# Designing a minibinder against a RusA endonuclease

A tryptophan stands out from a helix of the target, its broad indole ring flanked by alanines and glutamines. The target is the RusA family crossover junction endodeoxyribonuclease from Acidaminococcus fermentans, and the binder is a helical miniprotein of 71 residues. All structures and binding effects described here are computed, and none has been measured.

Target sequence: MAEREGDVYVFIIKGRPITKKNSSRWAGRGKLLPSASYKAYAQAALWQLKQQMRAQGLDPSGREPIPYAMAVTCHYWMPNRQSWPDLVGLLQATSDILQEAGIIQDDGLIVDYGNSHIEGISKENPKVDITIRTIPPGDPVYKINPKLKGVKE

Starting binder sequence: MTAEEIMERAKSIVLNSPLFDEFLELGDPLGGNIVLSVFELIYENADDDDDAEDLVERATDFFEELIEAAQ

Modelled complex:
């Protein structure tokens, strides 16, 4: 980077990528057990994210969530072709988890998911690789996007 | 299953995992699969979401204690 235009954060969440919508369709116990699989995934994701902050010398309990506009790139690996999810659903689930973990203040601050996609199939290591790039407050997006009017420099 | 039976099986998943030593040393990248297996067990067997969330907290305390003790 030539200058300090924004920060970059990198995370990995292990486990079959899953959406809330797919969890909502779980009809296995005579009725929908909404979100049981999603809840387990999300809890494991929160734990993993906390360890990755610690491994980088960051204390999750003392860290303020990212309050800036962001571009978030997610690369997903599914374990097989079964129950293939919509990319939009995966992005929503990952964004919600980043907010729940306290990494980002609000998933509404994500203004760009460019180059996000499902990369392929990995039977033994399904995961999502996450790259967060903050957008500095001087960027024109802060003048155009009404959701960013409250964001301070 | 009772909460204590669930916790006993959860601890067994962790302690008997072939990745246990790596879980203690590395924390997250390999431990994520162990932790997911524990939380799947909890949500599959707990009576309701409140009980499941309590068991998740107890299991998380167990993970943290193991990792801290290994340091």

In the starting model, that tryptophan, Trp47, meets binder residues Phe23, Val35, Thr60, Phe63 and Ile67. The binder's third helix lies across target Ala40 and Ala44, while Asp49 and Glu64 on its fourth helix form salt bridges with target Lys39 and Arg54, respectively.

Each variant carries a substitution in the binder and is compared with the parent, meaning the best design so far.

## Along the target's tryptophan-bearing helix

L36M, in the third helix, gives a predicted loss. Leucine rests on target Ala40 and Ala44, and methionine keeps both while also reaching target Tyr41. The contacts alone do not explain the result, though a longer, more flexible chain may cost more to hold in place. Leu36 stays.

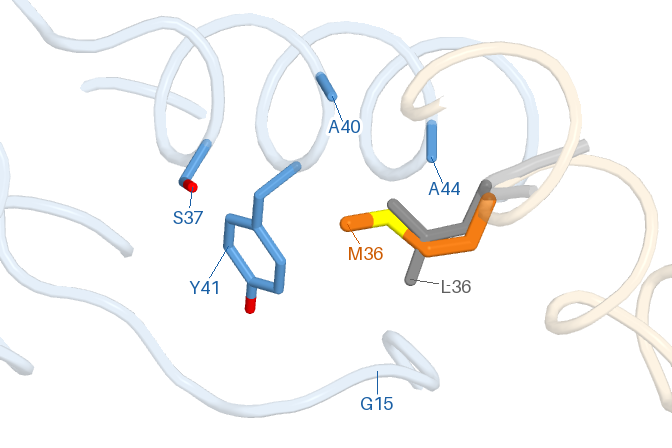
L36M, with the old side chain in gray, the new one in orange and target residues, including Ala40, Tyr41 and Ala44, in blue. In every panel, a dashed line is a polar contact in that particular model; a bond that most other predictions lack is treated as absent in the text.

F63E, in the fourth helix, brings a large predicted loss. The parent's phenylalanine lies against target Trp47, whereas the glutamate variant cannot be placed reliably on the target. A charged carboxylate is costly to remove from water, which probably makes it a poor replacement for an aromatic ring beside the indole.

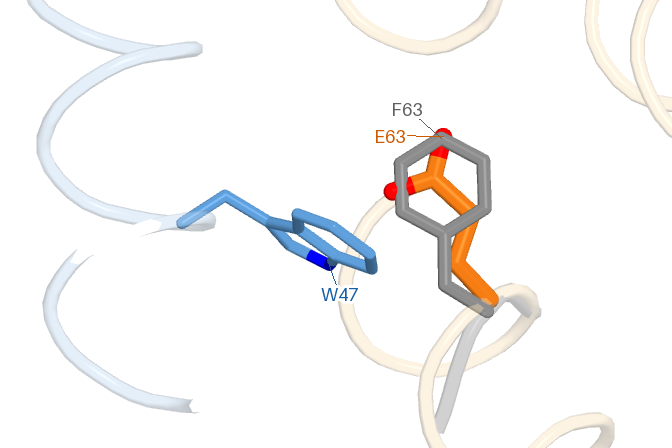
F63E and target Trp47.

With Y43H, in the third helix, the result is a predicted gain. Tyrosine touches target Lys39, Ala40 and Gln43. Histidine still touches Lys39 and Ala40, adds target Ala36 and forms a hydrogen bond with Gln43. Its compact ring can donate or accept such a bond, which plausibly suits the glutamine's amide.

Farther away, binder Leu26 picks up target Gln51 and Arg54, and binder Pro29 meets target Ile12, so a shift in overall seating may contribute. This variant becomes the parent.

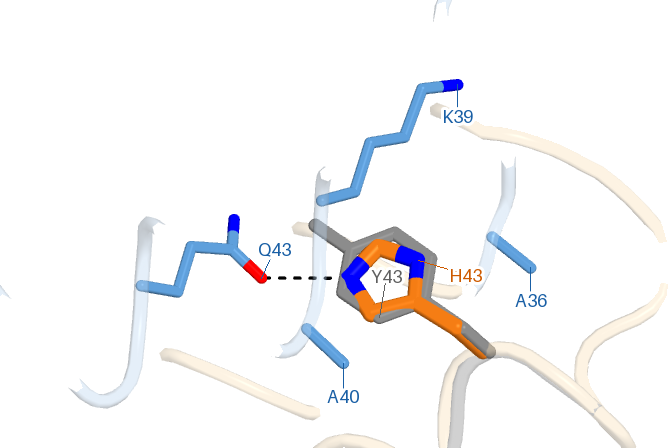
Y43H among target Ala36, Lys39, Ala40 and Gln43.

Shortening an acid on the fourth helix with E64D produces a predicted loss. In the new parent, Glu64 hydrogen-bonds to target Gln51 and pairs with target Arg54. Aspartate instead makes a hydrogen bond to target Trp47 and a salt bridge to target Lys50, and binder Leu26 loses its hold on Gln51 and Arg54. Since the charge is unchanged, reach seems to be what matters.

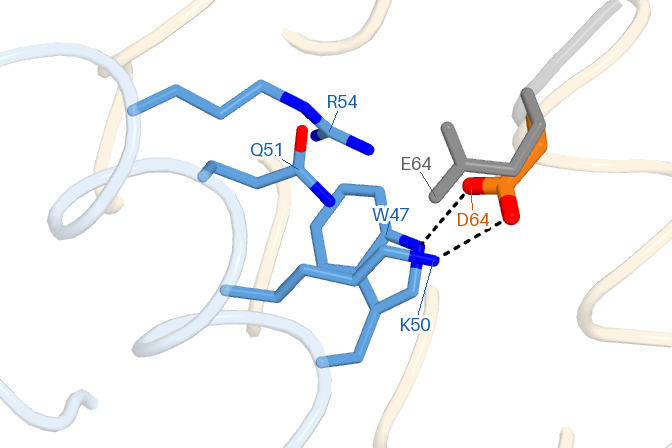
E64D with target Trp47, Lys50, Gln51 and Arg54.

V35L leads to a large predicted loss. Valine sits on the third helix against target Ala44 and Trp47, and with leucine no dependable bound arrangement emerges. Both residues are hydrophobic, so the likely problem is shape: leucine extends farther from the backbone, where there may be no room for it.

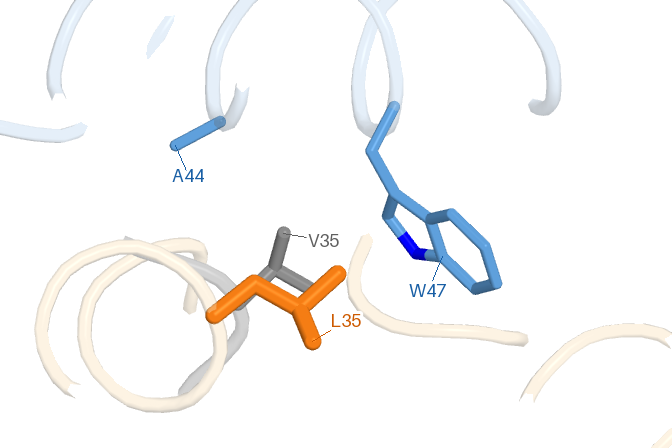
V35L beside target Ala44 and Trp47.

## The binder's loop and the surroundings of target Trp47

For P29A, the predicted loss is large. Proline, where the loop enters the third helix, contacts Ile12 and Lys14 on a target strand. Alanine only grazes Lys14, and binder Leu26 parts from target Gln51 and Arg54. Proline's ring restricts the backbone, so it may position the neighbouring loop as well as supply a contact surface.

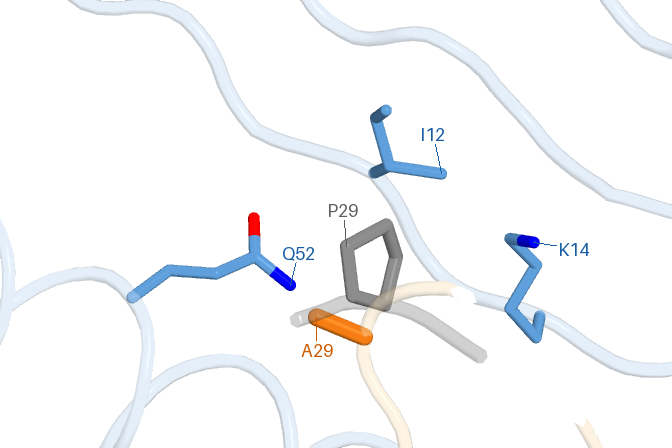
P29A near target Ile12, Lys14 and Gln52.

F63M causes a large predicted loss. Methionine contacts target Trp47 as phenylalanine does, and binder Thr60 and Glu64 also come against the indole. However, binder Leu26 loses target Gln51 and Arg54, and binder Pro29 loses target Ile12. Hydrophobic character alone appears insufficient, perhaps because the flat, rigid ring seats the binder in a way that a flexible chain cannot.

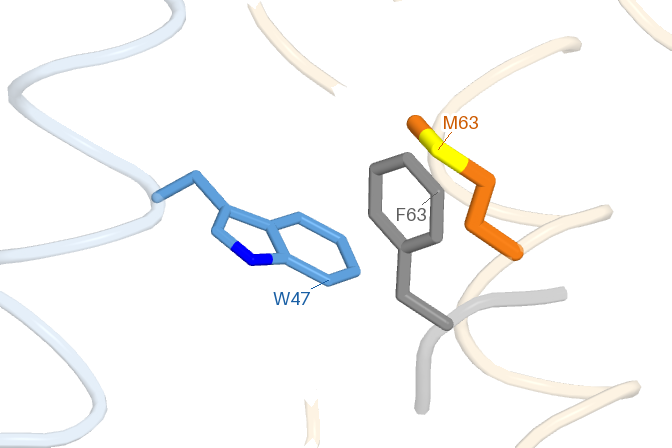
F63M next to target Trp47.

Within the loop, G27Y results in a large predicted loss. Glycine makes only glancing contact with target Gln51, Gln52 and Ala55, while tyrosine settles against Ala55. That added contact does not account for the outcome. The loop may need a backbone conformation that glycine adopts easily, or it may have trouble accommodating a bulky ring.

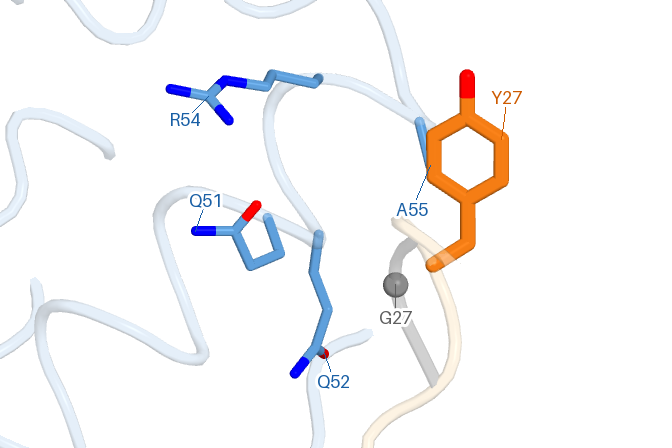
G27Y with target Gln51, Gln52, Arg54 and Ala55.

P29E comes out as a predicted loss. Proline's contacts with target Ile12 and Lys14 dwindle to a light touch on Lys14, and binder Leu26 again leaves target Gln51 and Arg54. No salt bridge appears, despite the opposite charges of glutamate and lysine. As with alanine, giving up proline's backbone constraint is a plausible cause.

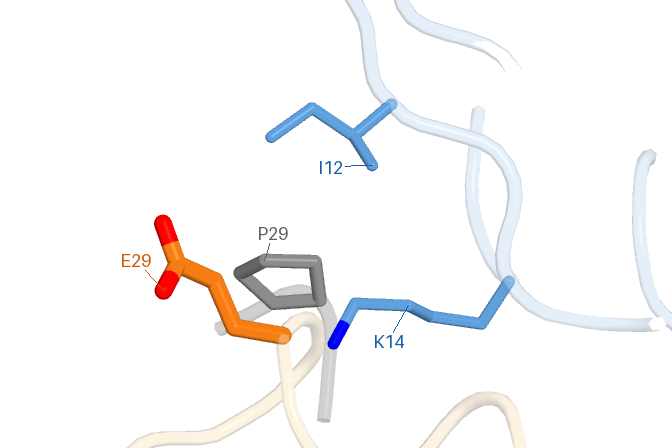
P29E beside target Ile12 and Lys14.

G31A, in the third helix, yields a large predicted gain. Glycine scarcely reaches target Trp47, but alanine's methyl group rests against it, and binder Glu64 gains a hydrogen bond to the same tryptophan. The methyl probably fills a small gap beside the indole. Alanine also favors helical structure far more than glycine does, so it may steady this part of the binder. The parent now carries G31A/Y43H.

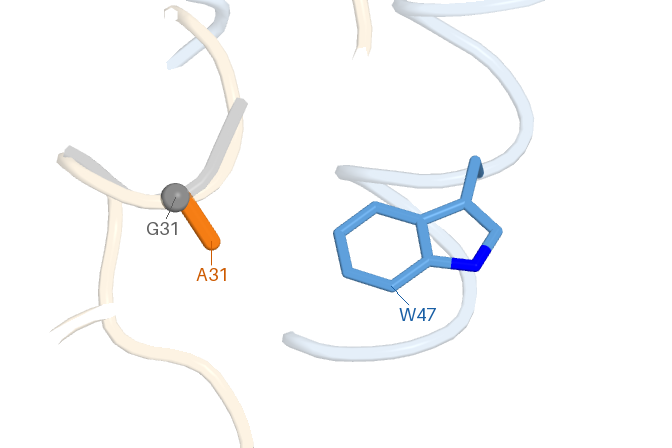
G31A and target Trp47.

A large predicted loss follows from P29Y. In this parent, proline contacts target Ile12, and tyrosine retains that contact while adding target Lys14. Elsewhere, binder Leu26 loses target Arg54 and Ala55, and binder Glu64 loses its hydrogen bond to target Trp47. Small, acidic and aromatic replacements all disturb Leu26, which suggests that proline's effect on local geometry matters more than how much of the target strand is covered.

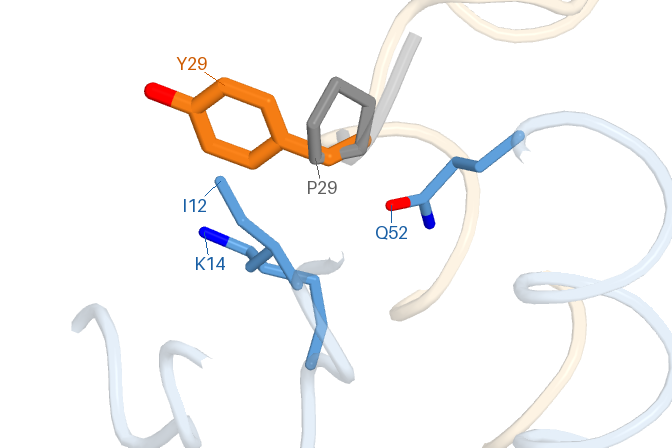
P29Y with target Ile12, Lys14 and Gln52.

F63Q shows a large predicted loss. Glutamine exchanges phenylalanine's nonpolar contact with target Trp47 for a hydrogen bond to it. An amide already bonds well with water, so the new bond probably repays little of the packing given up. Taken with the glutamate and methionine variants, this points to a preference for the aromatic ring.

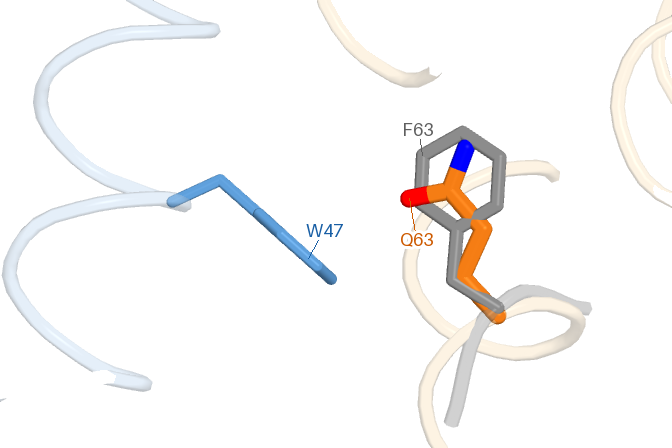
F63Q alongside target Trp47.

## Around target Gln43 and the flanking charges

Restoring tyrosine with H43Y incurs a large predicted loss. The parent's histidine touches target Lys39 and Ala40 and hydrogen-bonds to target Gln43. Tyrosine touches all of these and target Ala36, but makes no such bond, and binder Glu53 loses its own hydrogen bond to Gln43. Histidine is thus favored both with and without binder Ala31, most likely for its polar fit to the glutamine.

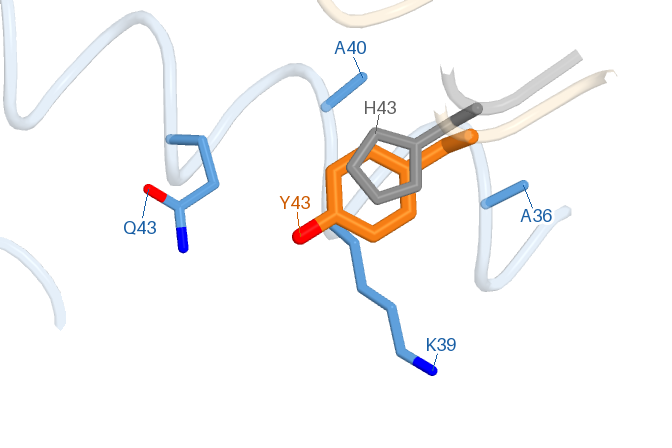
H43Y among target Ala36, Lys39, Ala40 and Gln43.

F39V, in the third helix, gives a large predicted loss. Phenylalanine spans target Ala40, Gln43 and Ala44, while the valine variant has no trustworthy placement from which to read contacts. The small alanines presumably leave a shallow surface that a broad ring can cover and a short, branched side chain cannot.

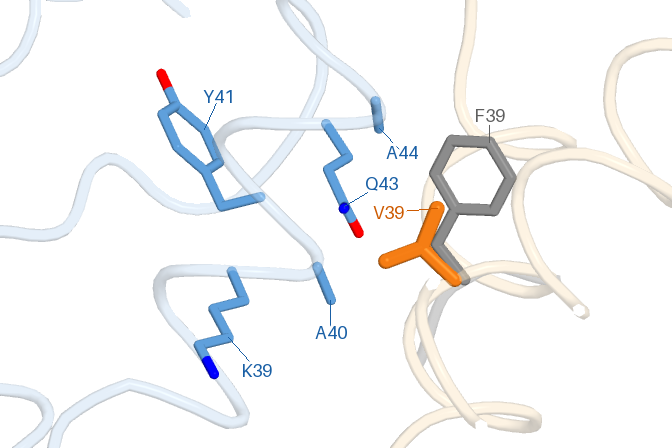
F39V, superimposed on the parent's pose, with target Lys39, Ala40, Tyr41, Gln43 and Ala44.

The charge reversal E64R carries a large predicted loss. Glutamate hydrogen-bonds to target Trp47 and Gln51 and forms a salt bridge with target Arg54. Arginine finds no lasting partner, and binder Leu26 comes away from target Gln51, Arg54 and Ala55. Repulsion from Arg54 probably adds to the cost of breaking this polar network.

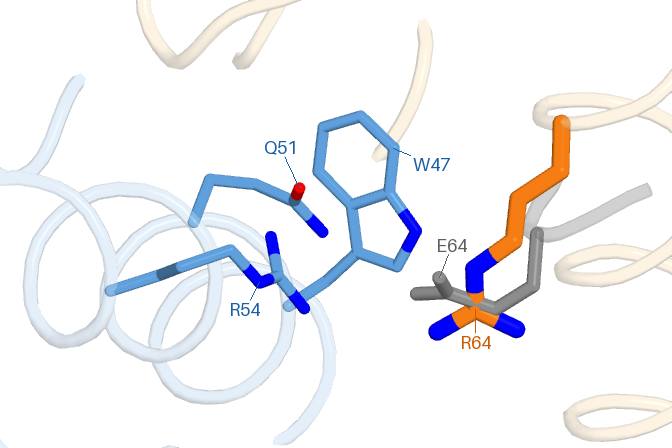
E64R near target Trp47, Gln51 and Arg54.

E53D, in the fourth helix, leaves predicted binding essentially unchanged. Both acids hydrogen-bond to target Gln43. Aspartate also forms a salt bridge with target Lys39, but binder Asp49 loses its bridge to that lysine. One pairing seems simply to replace the other, and the parent keeps Glu53.

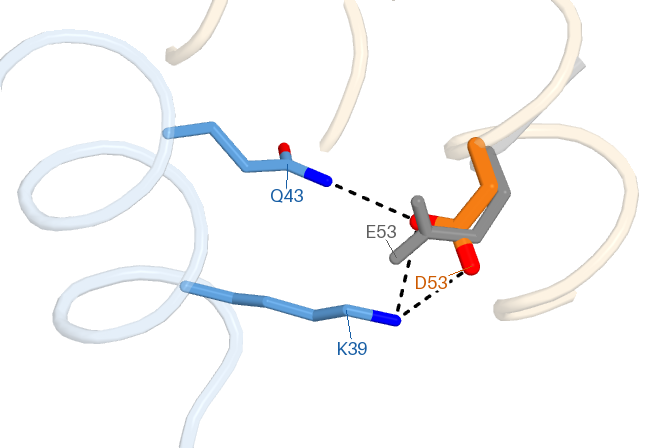
E53D with target Lys39 and Gln43.

## The surface around target Ala44

With V35F comes a large predicted loss. Valine's contacts with target Ala44 and Trp47 give way to a complex whose arrangement is uncertain. Leucine and phenylalanine differ in shape, yet both are larger than valine and fare similarly, supporting the inference that space here is tight.

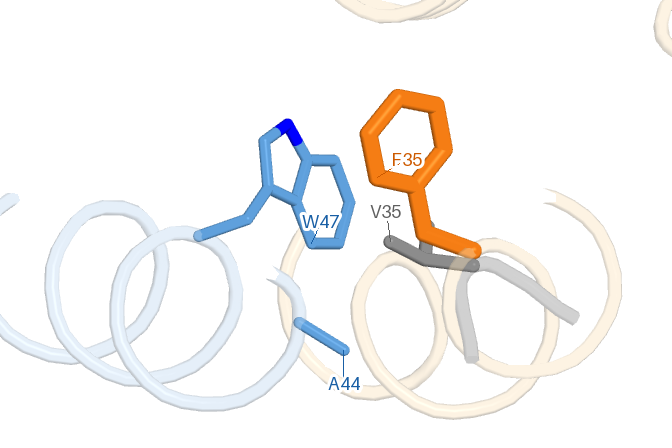
V35F, overlaid on the parent's pose, with target Ala44 and Trp47.

L36F produces a large predicted loss. In this parent, leucine touches only target Ala44, whereas phenylalanine also reaches target Gly15, Arg16, Ile18, Ala40 and Tyr41. Meanwhile, binder Leu26 loses target Arg54 and Ala55, and binder Pro29 loses target Ile12. The ring may make room for itself by shifting the binder. As with methionine at this position, wider local contact does not make a better design.

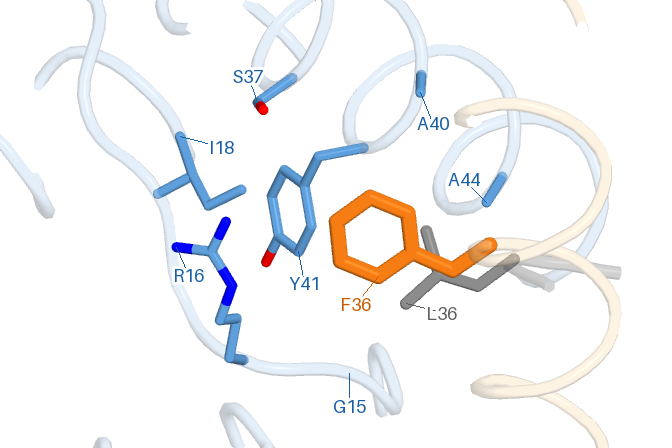
L36F among target Gly15, Arg16, Ile18, Ala40, Tyr41 and Ala44.

## The interface as a whole

The best design is G31A/Y43H, which shows a large predicted gain over the start and has a confidently modelled interface.

Final binder sequence: MTAEEIMERAKSIVLNSPLFDEFLELGDPLAGNIVLSVFELIHENADDDDDAEDLVERATDFFEELIEAAQ

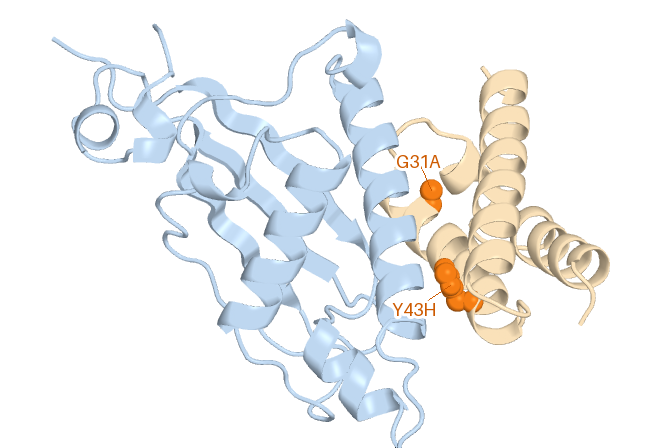
The final complex, with the target in pale blue, the binder in pale orange and the side chains changed by G31A/Y43H as orange spheres.

The predictions favor a closely fitted nonpolar surface around target Trp47. On the binder, this means an aromatic ring at Phe63, a methyl group at Ala31 and a compact branched chain at Val35. Binder Phe23 and Ile67 also touch the indole, though neither is tested by substitution. Over the target's alanines, the preferred residues are a broad Phe39 and a moderately sized Leu36.

Around this core, the predictions favor polar groups of suitable length and charge. Binder His43 hydrogen-bonds to target Gln43, as does either acid at binder position 53, and an acid pairs with target Lys39. Binder Glu64 has the reach to link target Trp47, Gln51 and Arg54. In and beside the binder's loop, Gly27 and Pro29 are preferred, and many losing variants pull nearby Leu26 from its contacts.

The changes to avoid, by these predictions, are extra bulk at binder positions 27, 35 and 36, removal of the rings at 29, 39 and 63, tyrosine at 43, and a shorter or positively charged side chain at 64. A new contact is best judged together with whatever it displaces elsewhere in the interface.